Reshaping a minibinder against a DUF2262 protein

The binder covers a patch of strands and loops, edged by a helix, on a DUF2262 domain-containing protein from Lachnospiraceae. This surface mixes nonpolar and aromatic side chains with acidic ones and stretches of exposed backbone. All structures and outcomes described here are computed predictions, and none comes from an experiment.

The target sequence, possibly one domain of the protein: MKREELLYICGGKEWHSNDDNICFTGNVYGKEINFDFSGYREEELLSYLGDLLERIINDIERLDKEARGIIKEQHKNEDVDILELSDIIFDKSGCYNMFALGYRVGETQAGELYLLIKFDENLLADSDIVYEVY

The starting 90-residue minibinder: RRRRRRRAAPRIVLRTDDFAPISARHPGFRIDAEVVAGLREAGGDLAAIRAVFSRAVNDGYRPSVSLADIRLFLELLMRFYEDHREELLR

The two are predicted to dock like this:
């Protein structure tokens, strides 16, 4: 798969890369989504993740609903519909299984809080929520 | 927005439990030697400090904890860092 084809699938325009990371913003599902690929080189991303990314984009509405369901089950008093799906994240270390959907919660004194829902290569969600502040 | 890999931090010095109010409700939300060691290793780098806080939240989380309590824990972690900054950066 070529860079142009991957960007087209993700609705993206500007590819950014350095030694340890590739990222771009894409328009998917009516939203601006930040795509982040930590630890991947461009040739690895284009060779190994292209088909998976296409499957994710094609199924994104279901994945989003499932992720919000997991958040709602564990945070029953929260209005999960106001959480913003903002990120799709890959880390080659496997710390997010195959990939994660990231939801922006809001600012704290320590930084901005995100909730991450991990998925495997079969698009099956892990119920363990990851909490991160940036 | 980049993720940072965590580093091993074998030197542990347990100094204080400034989190007694929240730890009574949520025992996993506390400062332990690993948090202190991570903050010393971060050396004042904000991204590294935030990675330590993120790990502390994930290590202490359980299903009964609200997002409001997670926000409170992060606030107390930041206050702990600020109150002990000189010692941590020594």
């Amino acid at each position: 798969m070529k860079r142009e084809e991957l960007l087209y699938i993700c609705g993206g325009k500007e590819w950014h890369s350095n030694d340890d990371n590739i990222c771009f913003t894409g328009n998917v599902y009516g939203k601006e989504i930040n795509f982040d690929f930590s630890g991947y080189r461009e040739e690895e991303l284009l060779s190994y993740l292209g088909d998976l990314l296409e499957r994710i984009i094609n199924d994104i509405e279901r994945l989003d609903k499932e992720a919000r369901g997991i958040i709602k089950e564990q945070h029953k008093n929260e209005d999960v519909d106001i959480l913003e799906l903002s990120d799709i994240i890959f880390d080659k270390s496997g710390c997010y299984n195959m990939f994660a959907l990231g939801y922006r919660v809001g600012e704290t004194q320590a930084g901005e809080l995100y909730l991450l829902i991990k998925f495997d290569e079969n698009l099956l969600a892990d119920s363990d929520i990851v909490y991160e502040v940036y | 927005r980049r993720r940072r890999r965590r580093r091993a931090a074998p030197r542990i010095v347990l100094r204080t439990d400034d989190f007694a109010p929240i730890s009574a409700r949520h025992p996993g939300f506390r400062i332990d030697a690993e948090v202190v060691a991570g903050l010393r290793e971060a050396g004042g780098d904000l991204a590294a400090i935030r990675a330590v806080f993120s790990r502390a939240v994930n290590d202490g989380y359980r299903p009964s904890v609200s997002l409001a309590d997670i926000r409170l824990f992060l606030e107390l972690l930041m206050r702990f860092y600020e109150d002990h900054r000189e010692e941590l950066l020594r």

The binder's third helix lies along target residues Y131 to Y134 and also meets target A110. Its fourth helix reaches from target H75 and E78, across L113 and L115, to the target loop around Q109. Each mutant is made from the baseline, the best design so far, and compared with it. Mutations always refer to the binder.

Q: R2 and R5 sit in the binder's N-terminal loop and make no lasting contact with the target. What does R2V+R5T do?

A: Predicted affinity is about the same, and the starting design remains the baseline. V2 and T5 do not engage the target either, which probably explains why removing two positive charges here matters little.

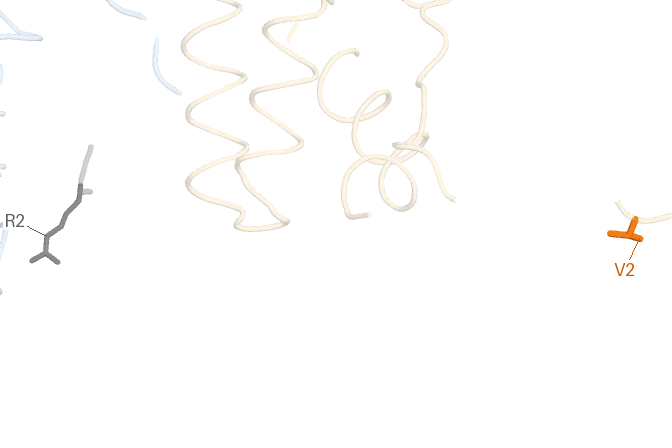
R2V, with the old binder laid onto the new pose, the old side chain gray and the new one orange; target residues, blue in close-ups, are too distant to be drawn. The close-ups each come from a single predicted structure, whose polar contacts are dashed; the discussion ignores those that don't recur across predictions.

Q: N58, in the binder's third helix, rests against target Y131 and hydrogen-bonds to its backbone. How does N58S fare?

A: Computed binding goes down, so N58 stays. S58 only grazes target Y131. Serine is polar too, but it is probably too short to reach the backbone as asparagine does.

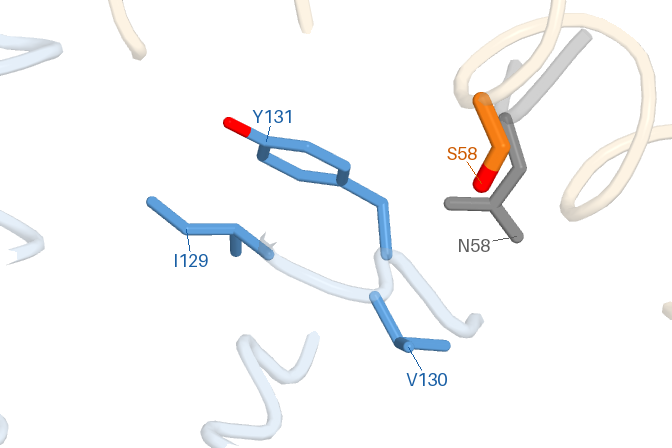
N58S beside target I129, V130 and Y131.

Q: Binder L74, in the fourth helix, touches target A110 and V133. What follows from L74Y?

A: Predicted affinity increases, and this mutant becomes the baseline. Y74 keeps both contacts, adds target L113 and hydrogen-bonds to the backbone of target Y131, although binder I70 loses touch with L113. Tyrosine seems to suit this spot because its ring covers nonpolar surface while its hydroxyl reaches a backbone partner.

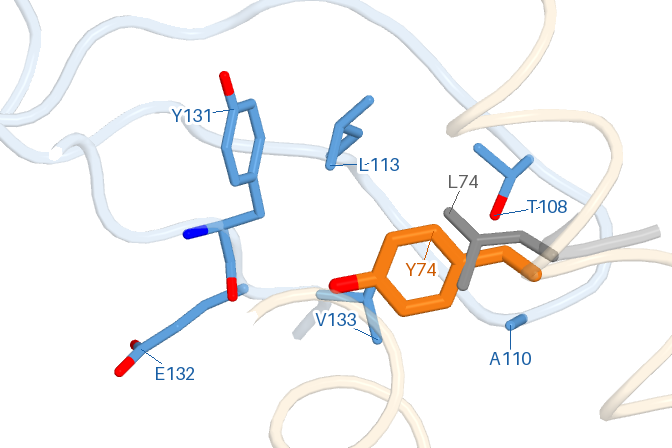
L74Y among target T108, A110, L113 and Y131 to V133.

Q: Third-helix R50 hydrogen-bonds to the backbone of target A110 and leans on target V133 and Y134. In the binder's fourth helix, E75 touches target Q109 and M78 touches target A110. What about R50Q+E75D+M78Q?

A: The mutant outperforms the baseline in silico, and all three mutations carry forward. Q50 preserves the arginine's contacts, D75 adds a hydrogen bond to the backbone of target Q109, and Q78 meets both Q109 and A110. Elsewhere, binder I70 regains target L113, binder R71 picks up target G106 and L113, and binder N58 loses a contact with target V130. A closer polar fit around the target loop may be responsible, but no single mutation can be credited.

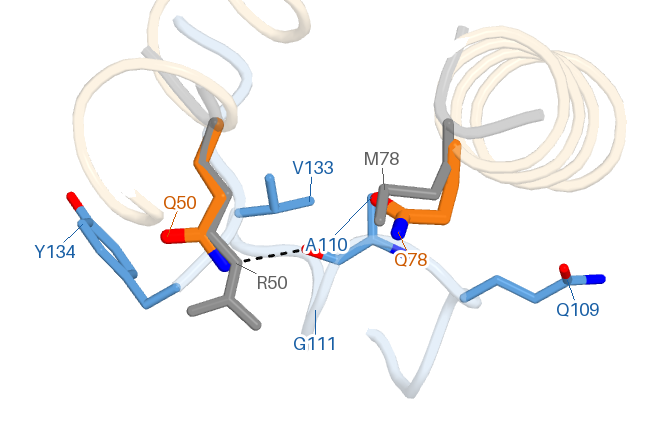
R50Q and M78Q with target Q109, A110, G111, V133 and Y134.

Q: Y61, in the loop between those binder helices, hydrogen-bonds to target Q74 and lies against target H75 and Y131. What happens with Y61H?

A: Computed binding is essentially unchanged, and the baseline keeps Y61. H61 retains only the contact with target Y131. This suggests that a smaller ring is enough and that the bond to target Q74 contributes little.

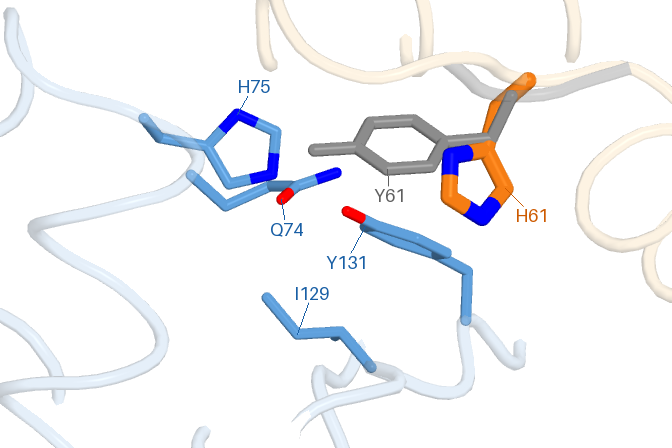
Y61H near target Q74, H75, I129 and Y131.

Q: In the binder's fourth helix, L67 touches target H75, E78 and L115, and its backbone hydrogen-bonds to E78. Binder R71 lies across target G106, T108 and L113 and bonds to the backbone of target E107, while binder Q78 meets target Q109 and A110. How does L67Q+R71Y+Q78Y compare?

A: Predicted affinity is far lower, and the baseline stands. The mutant cannot be placed reliably on the target, so its contacts are unknown. A polar group beside target L115 or two bulky rings against the loop could each disturb the fit.

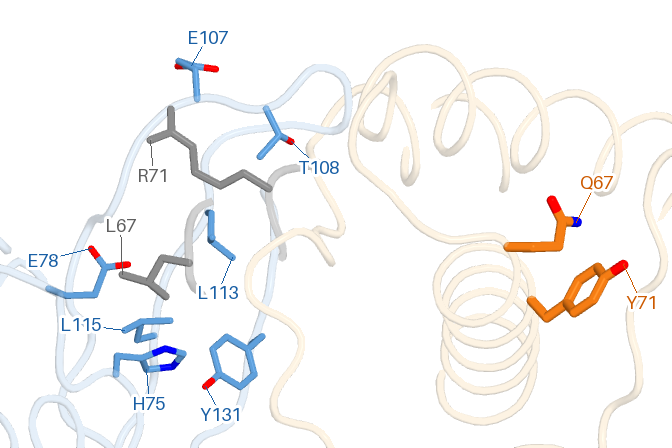
R71Y and L67Q laid onto the earlier design's pose, near target H75, E78, E107, T108, L113 and L115.

Q: Binder Q50 bonds to the backbone of target A110 and touches target V133 and Y134. One helical turn along, binder F53 also rests on A110. What is the effect of Q50E+F53L?

A: The pair is expected to reduce affinity greatly and is dropped. No trustworthy bound arrangement emerges. Glutamate lacks glutamine's hydrogen-bond donor and brings negative charge to an acidic target, while leucine offers less surface than phenylalanine. Either could matter.

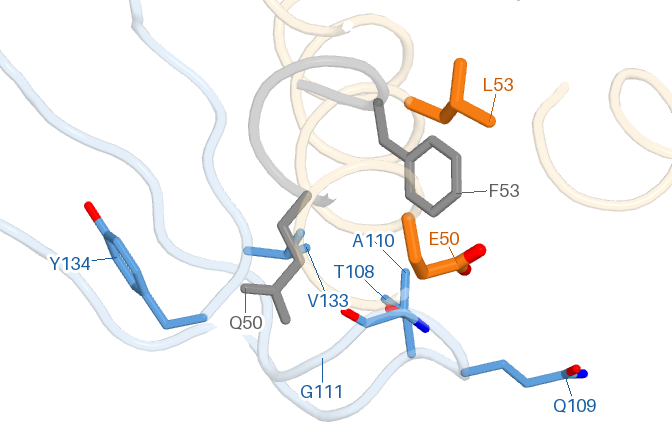
Q50E and F53L laid onto the earlier design's pose, with target T108 to G111, V133 and Y134.

Q: Binder L67 sits against target H75, E78 and L115, with a backbone hydrogen bond to E78. What does L67I do on its own?

A: Predicted affinity holds about level, so L67 remains. I67 still touches target H75 and E78 but loses L115 and the hydrogen bond. The site apparently tolerates a differently branched nonpolar side chain of the same size.

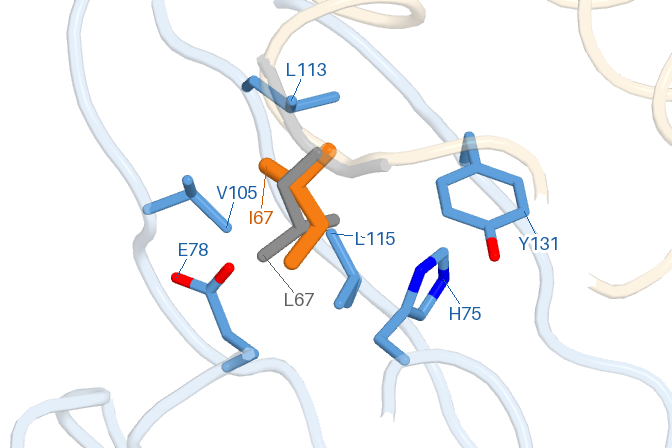
L67I with target H75, E78, V105, L113, L115 and Y131.

Q: Binder Q50 and N58 hydrogen-bond to the target backbone at A110 and Y131 respectively, and binder Y61 bonds to target Q74. Where does Q50I+N58I+Y61K land?

A: It underperforms in silico by a wide margin and is not kept. Its position on the target is uncertain. Isoleucine side chains cannot form either backbone bond, which is a plausible cause, though replacing the ring at binder position 61 may also contribute.

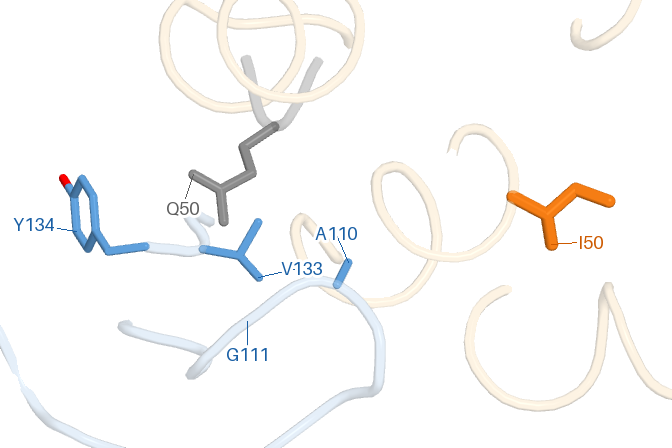
Q50I laid onto the earlier design's pose, beside target A110, G111, V133 and Y134.

Q: S64, in the binder's connecting loop, only brushes target Q74. Binder R71 contacts target G106, T108 and L113 and bonds to the backbone of target E107. What comes of S64G+R71K?

A: Computed binding goes up, making this the new baseline. G64 has no stable target contact, K71 keeps only target T108 and L113, and binder Y61 loses target H75. The contacts do not explain the gain. Glycine might let the loop turn more easily, but its effect cannot be separated from the lysine's.

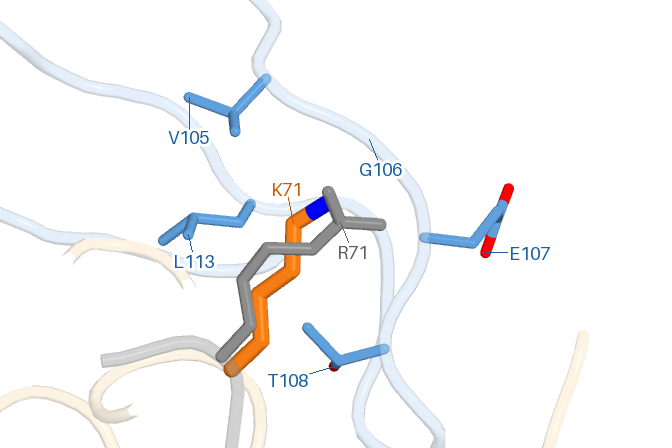
R71K with target V105 to T108 and L113.

Q: A8 and I12 lie in a loop near the binder's N-terminus, and neither engages the target. Does A8K+I12F change anything?

A: Predicted affinity barely moves, and neither mutation is adopted. K8 and F12 also find no lasting partner, so the added charge and ring probably fall outside the interface.

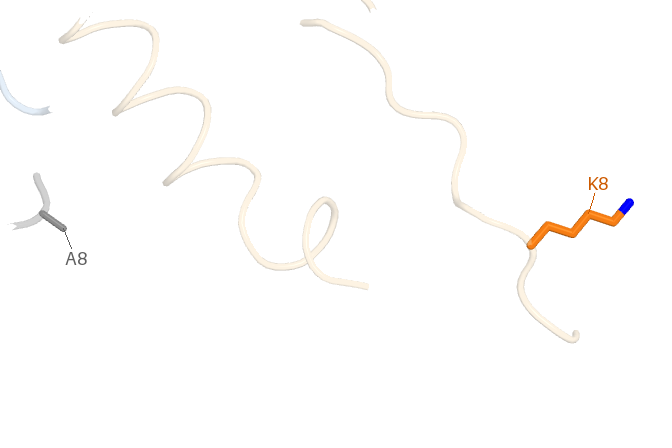
A8K, with the old binder laid onto the new pose and no target residue near enough to draw.

Q: Binder R2 has no regular partner on the target, whereas binder N58 touches target Y131 and bonds to its backbone. How does R2K+N58W turn out?

A: Predicted affinity decreases sharply, leaving the baseline as it is. K2 remains unengaged. W58 rests on target D128 and I129 instead of Y131, and binder Y61 loses its bond to target Q74. Neither mutation is tested alone, but the result agrees with N58S in suggesting that the backbone bond to target Y131 matters.

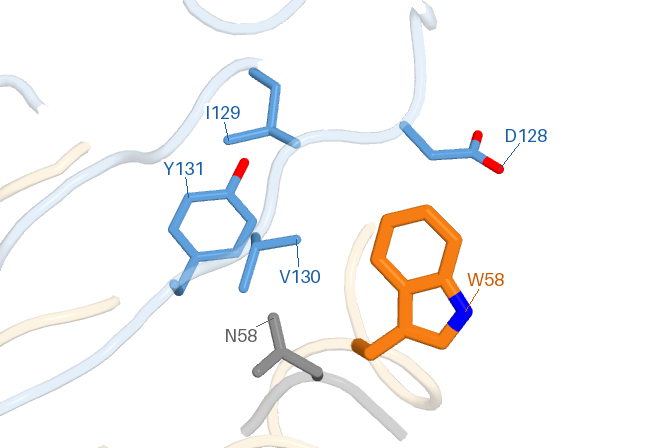
N58W beside target D128, I129, V130 and Y131.

Q: Binder N58 bonds to target Y131. In the binder's fourth helix, I70 touches target L113 and Y131, and K71 touches target T108 and L113. What results from N58K+I70M+K71L?

A: Computed binding goes down steeply, and the mutant is set aside. K58 makes no lasting contact, M70 keeps only target Y131, and L71 spreads over target V105, G106, T108 and L113. Binder L67 and D75 gain target V105 and T108 respectively, while binder Y61 loses its bond to target Q74 and binder Y74 loses target A110. The extra packing apparently cannot offset the losses, which again include the backbone bond from binder position 58.

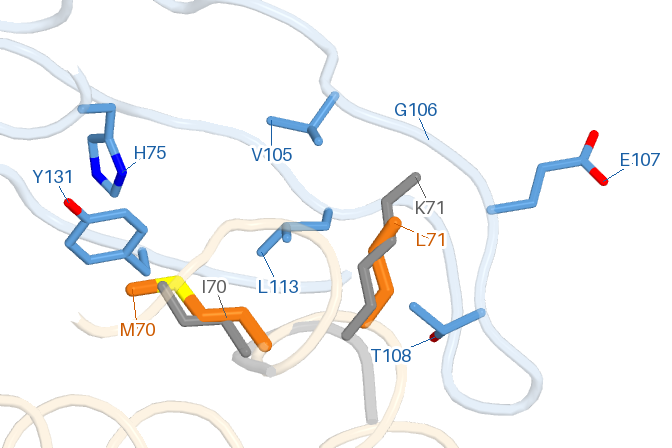
K71L and I70M with target H75, V105 to T108, L113 and Y131.

Q: Binder L67 meets target H75, E78 and L115, and binder K71 meets target T108 and L113. Binder Y74 now touches target T108, A110, L113 and V133 and bonds to the backbone of target Y131. What about L67V+K71R+Y74W?

A: This combination is expected to reduce affinity substantially, so the baseline is retained. The modelled complex is too uncertain to assign contacts. Arginine at binder position 71 is compatible with earlier baselines, which casts suspicion on the other two mutations: valine has less reach than leucine, and tryptophan is bulkier than tyrosine and lacks its hydroxyl.

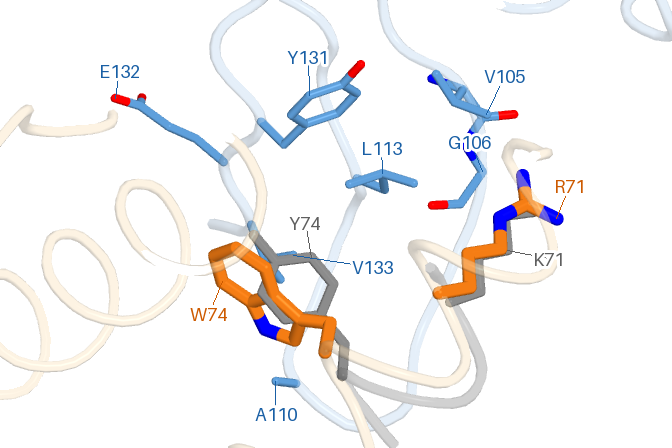
Y74W and K71R with target V105, G106, A110, L113 and Y131 to V133.

Q: Binder Q50 bonds to the backbone of target A110, binder Y61 contacts target Q74 and Y131, and R79 in the binder's fourth helix touches target Q109. How does Q50L+Y61S+R79Y perform?

A: It heavily underperforms the baseline in silico and is discarded. No dependable binding geometry is found. Leucine cannot make glutamine's hydrogen bond, serine removes a ring from beside target Y131, and tyrosine may fit poorly at target Q109. Their shares in the loss are unknown.

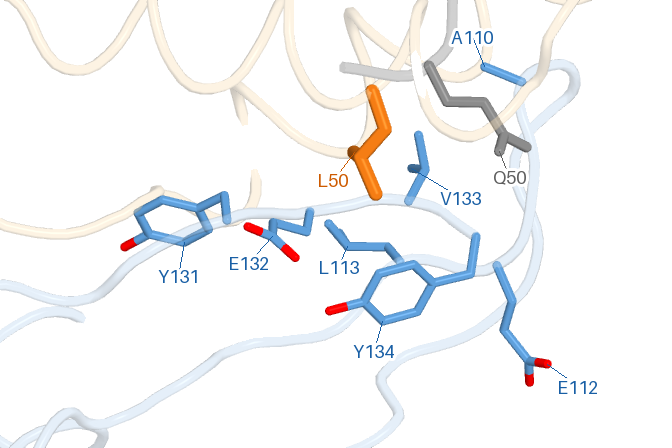
Q50L laid onto the earlier design's pose, near target A110, E112, L113 and Y131 to Y134.

Q: Binder Q50 and Y74 bond to the target backbone at A110 and Y131, and binder K71 lies against target T108 and L113. What does Q50R+K71R+Y74K do?

A: Predicted affinity is much lower, and nothing carries forward. The binder has no reliable placement. Both arginines are present in the starting design, so the likeliest explanation, though it is not tested alone, is that K74 puts a charge into a largely nonpolar site while giving up the tyrosine's ring and hydroxyl.

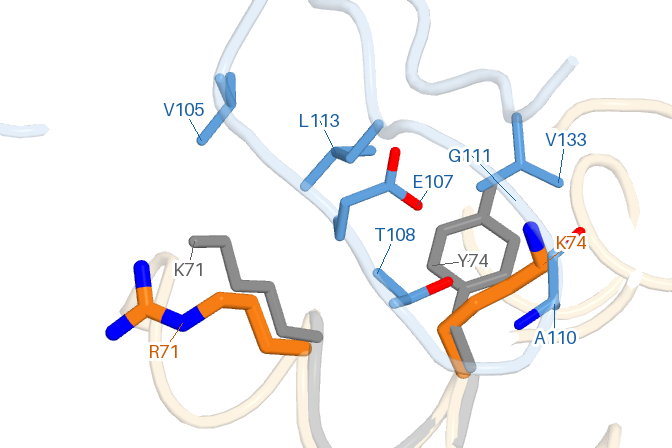
Y74K and K71R laid onto the earlier design's pose, with target V105, E107, T108, A110, L113 and V133.

The best design overall carries R50Q+S64G+R71K+L74Y+E75D+M78Q. Its predicted affinity is far higher than the starting design's, and its interface is modelled with confidence.

Its sequence: RRRRRRRAAPRIVLRTDDFAPISARHPGFRIDAEVVAGLREAGGDLAAIQAVFSRAVNDGYRPGVSLADIKLFYDLLQRFYEDHREELLR

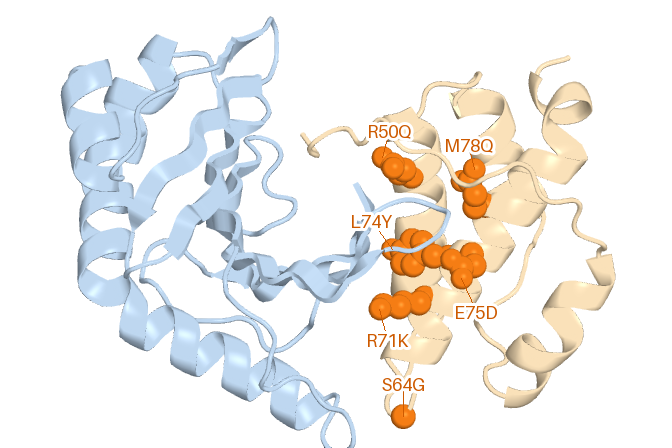
The whole final complex, with the target pale blue, the binder pale orange and side chains that differ from the start as orange spheres.

For this target, the predictions favor a binder that hydrogen-bonds to exposed backbone while covering the nonpolar surface around target A110, L113, Y131 and V133. The clearest evidence is for tyrosine at binder position 74 and asparagine at 58, which both bond to the backbone of target Y131. Glutamine at binder position 50, aspartate at 75 and glutamine at 78 are favored as a group around target Q109 and A110, and binder G64 and K71 are favored as a pair.

Binder position 67 accepts leucine or isoleucine, and 61 accepts tyrosine or histidine. Binder F53, S54, V57, I70 and R79 complete the interface, though none is tested alone, and mutations confined to the N-terminal loop make little difference. The predictions disfavor shortening binder N58 to serine. With less certainty about individual causes, they also disfavor combinations that put acidic or aliphatic residues at binder position 50, bulky, nonpolar or charged ones at 58, or tryptophan or lysine at 74.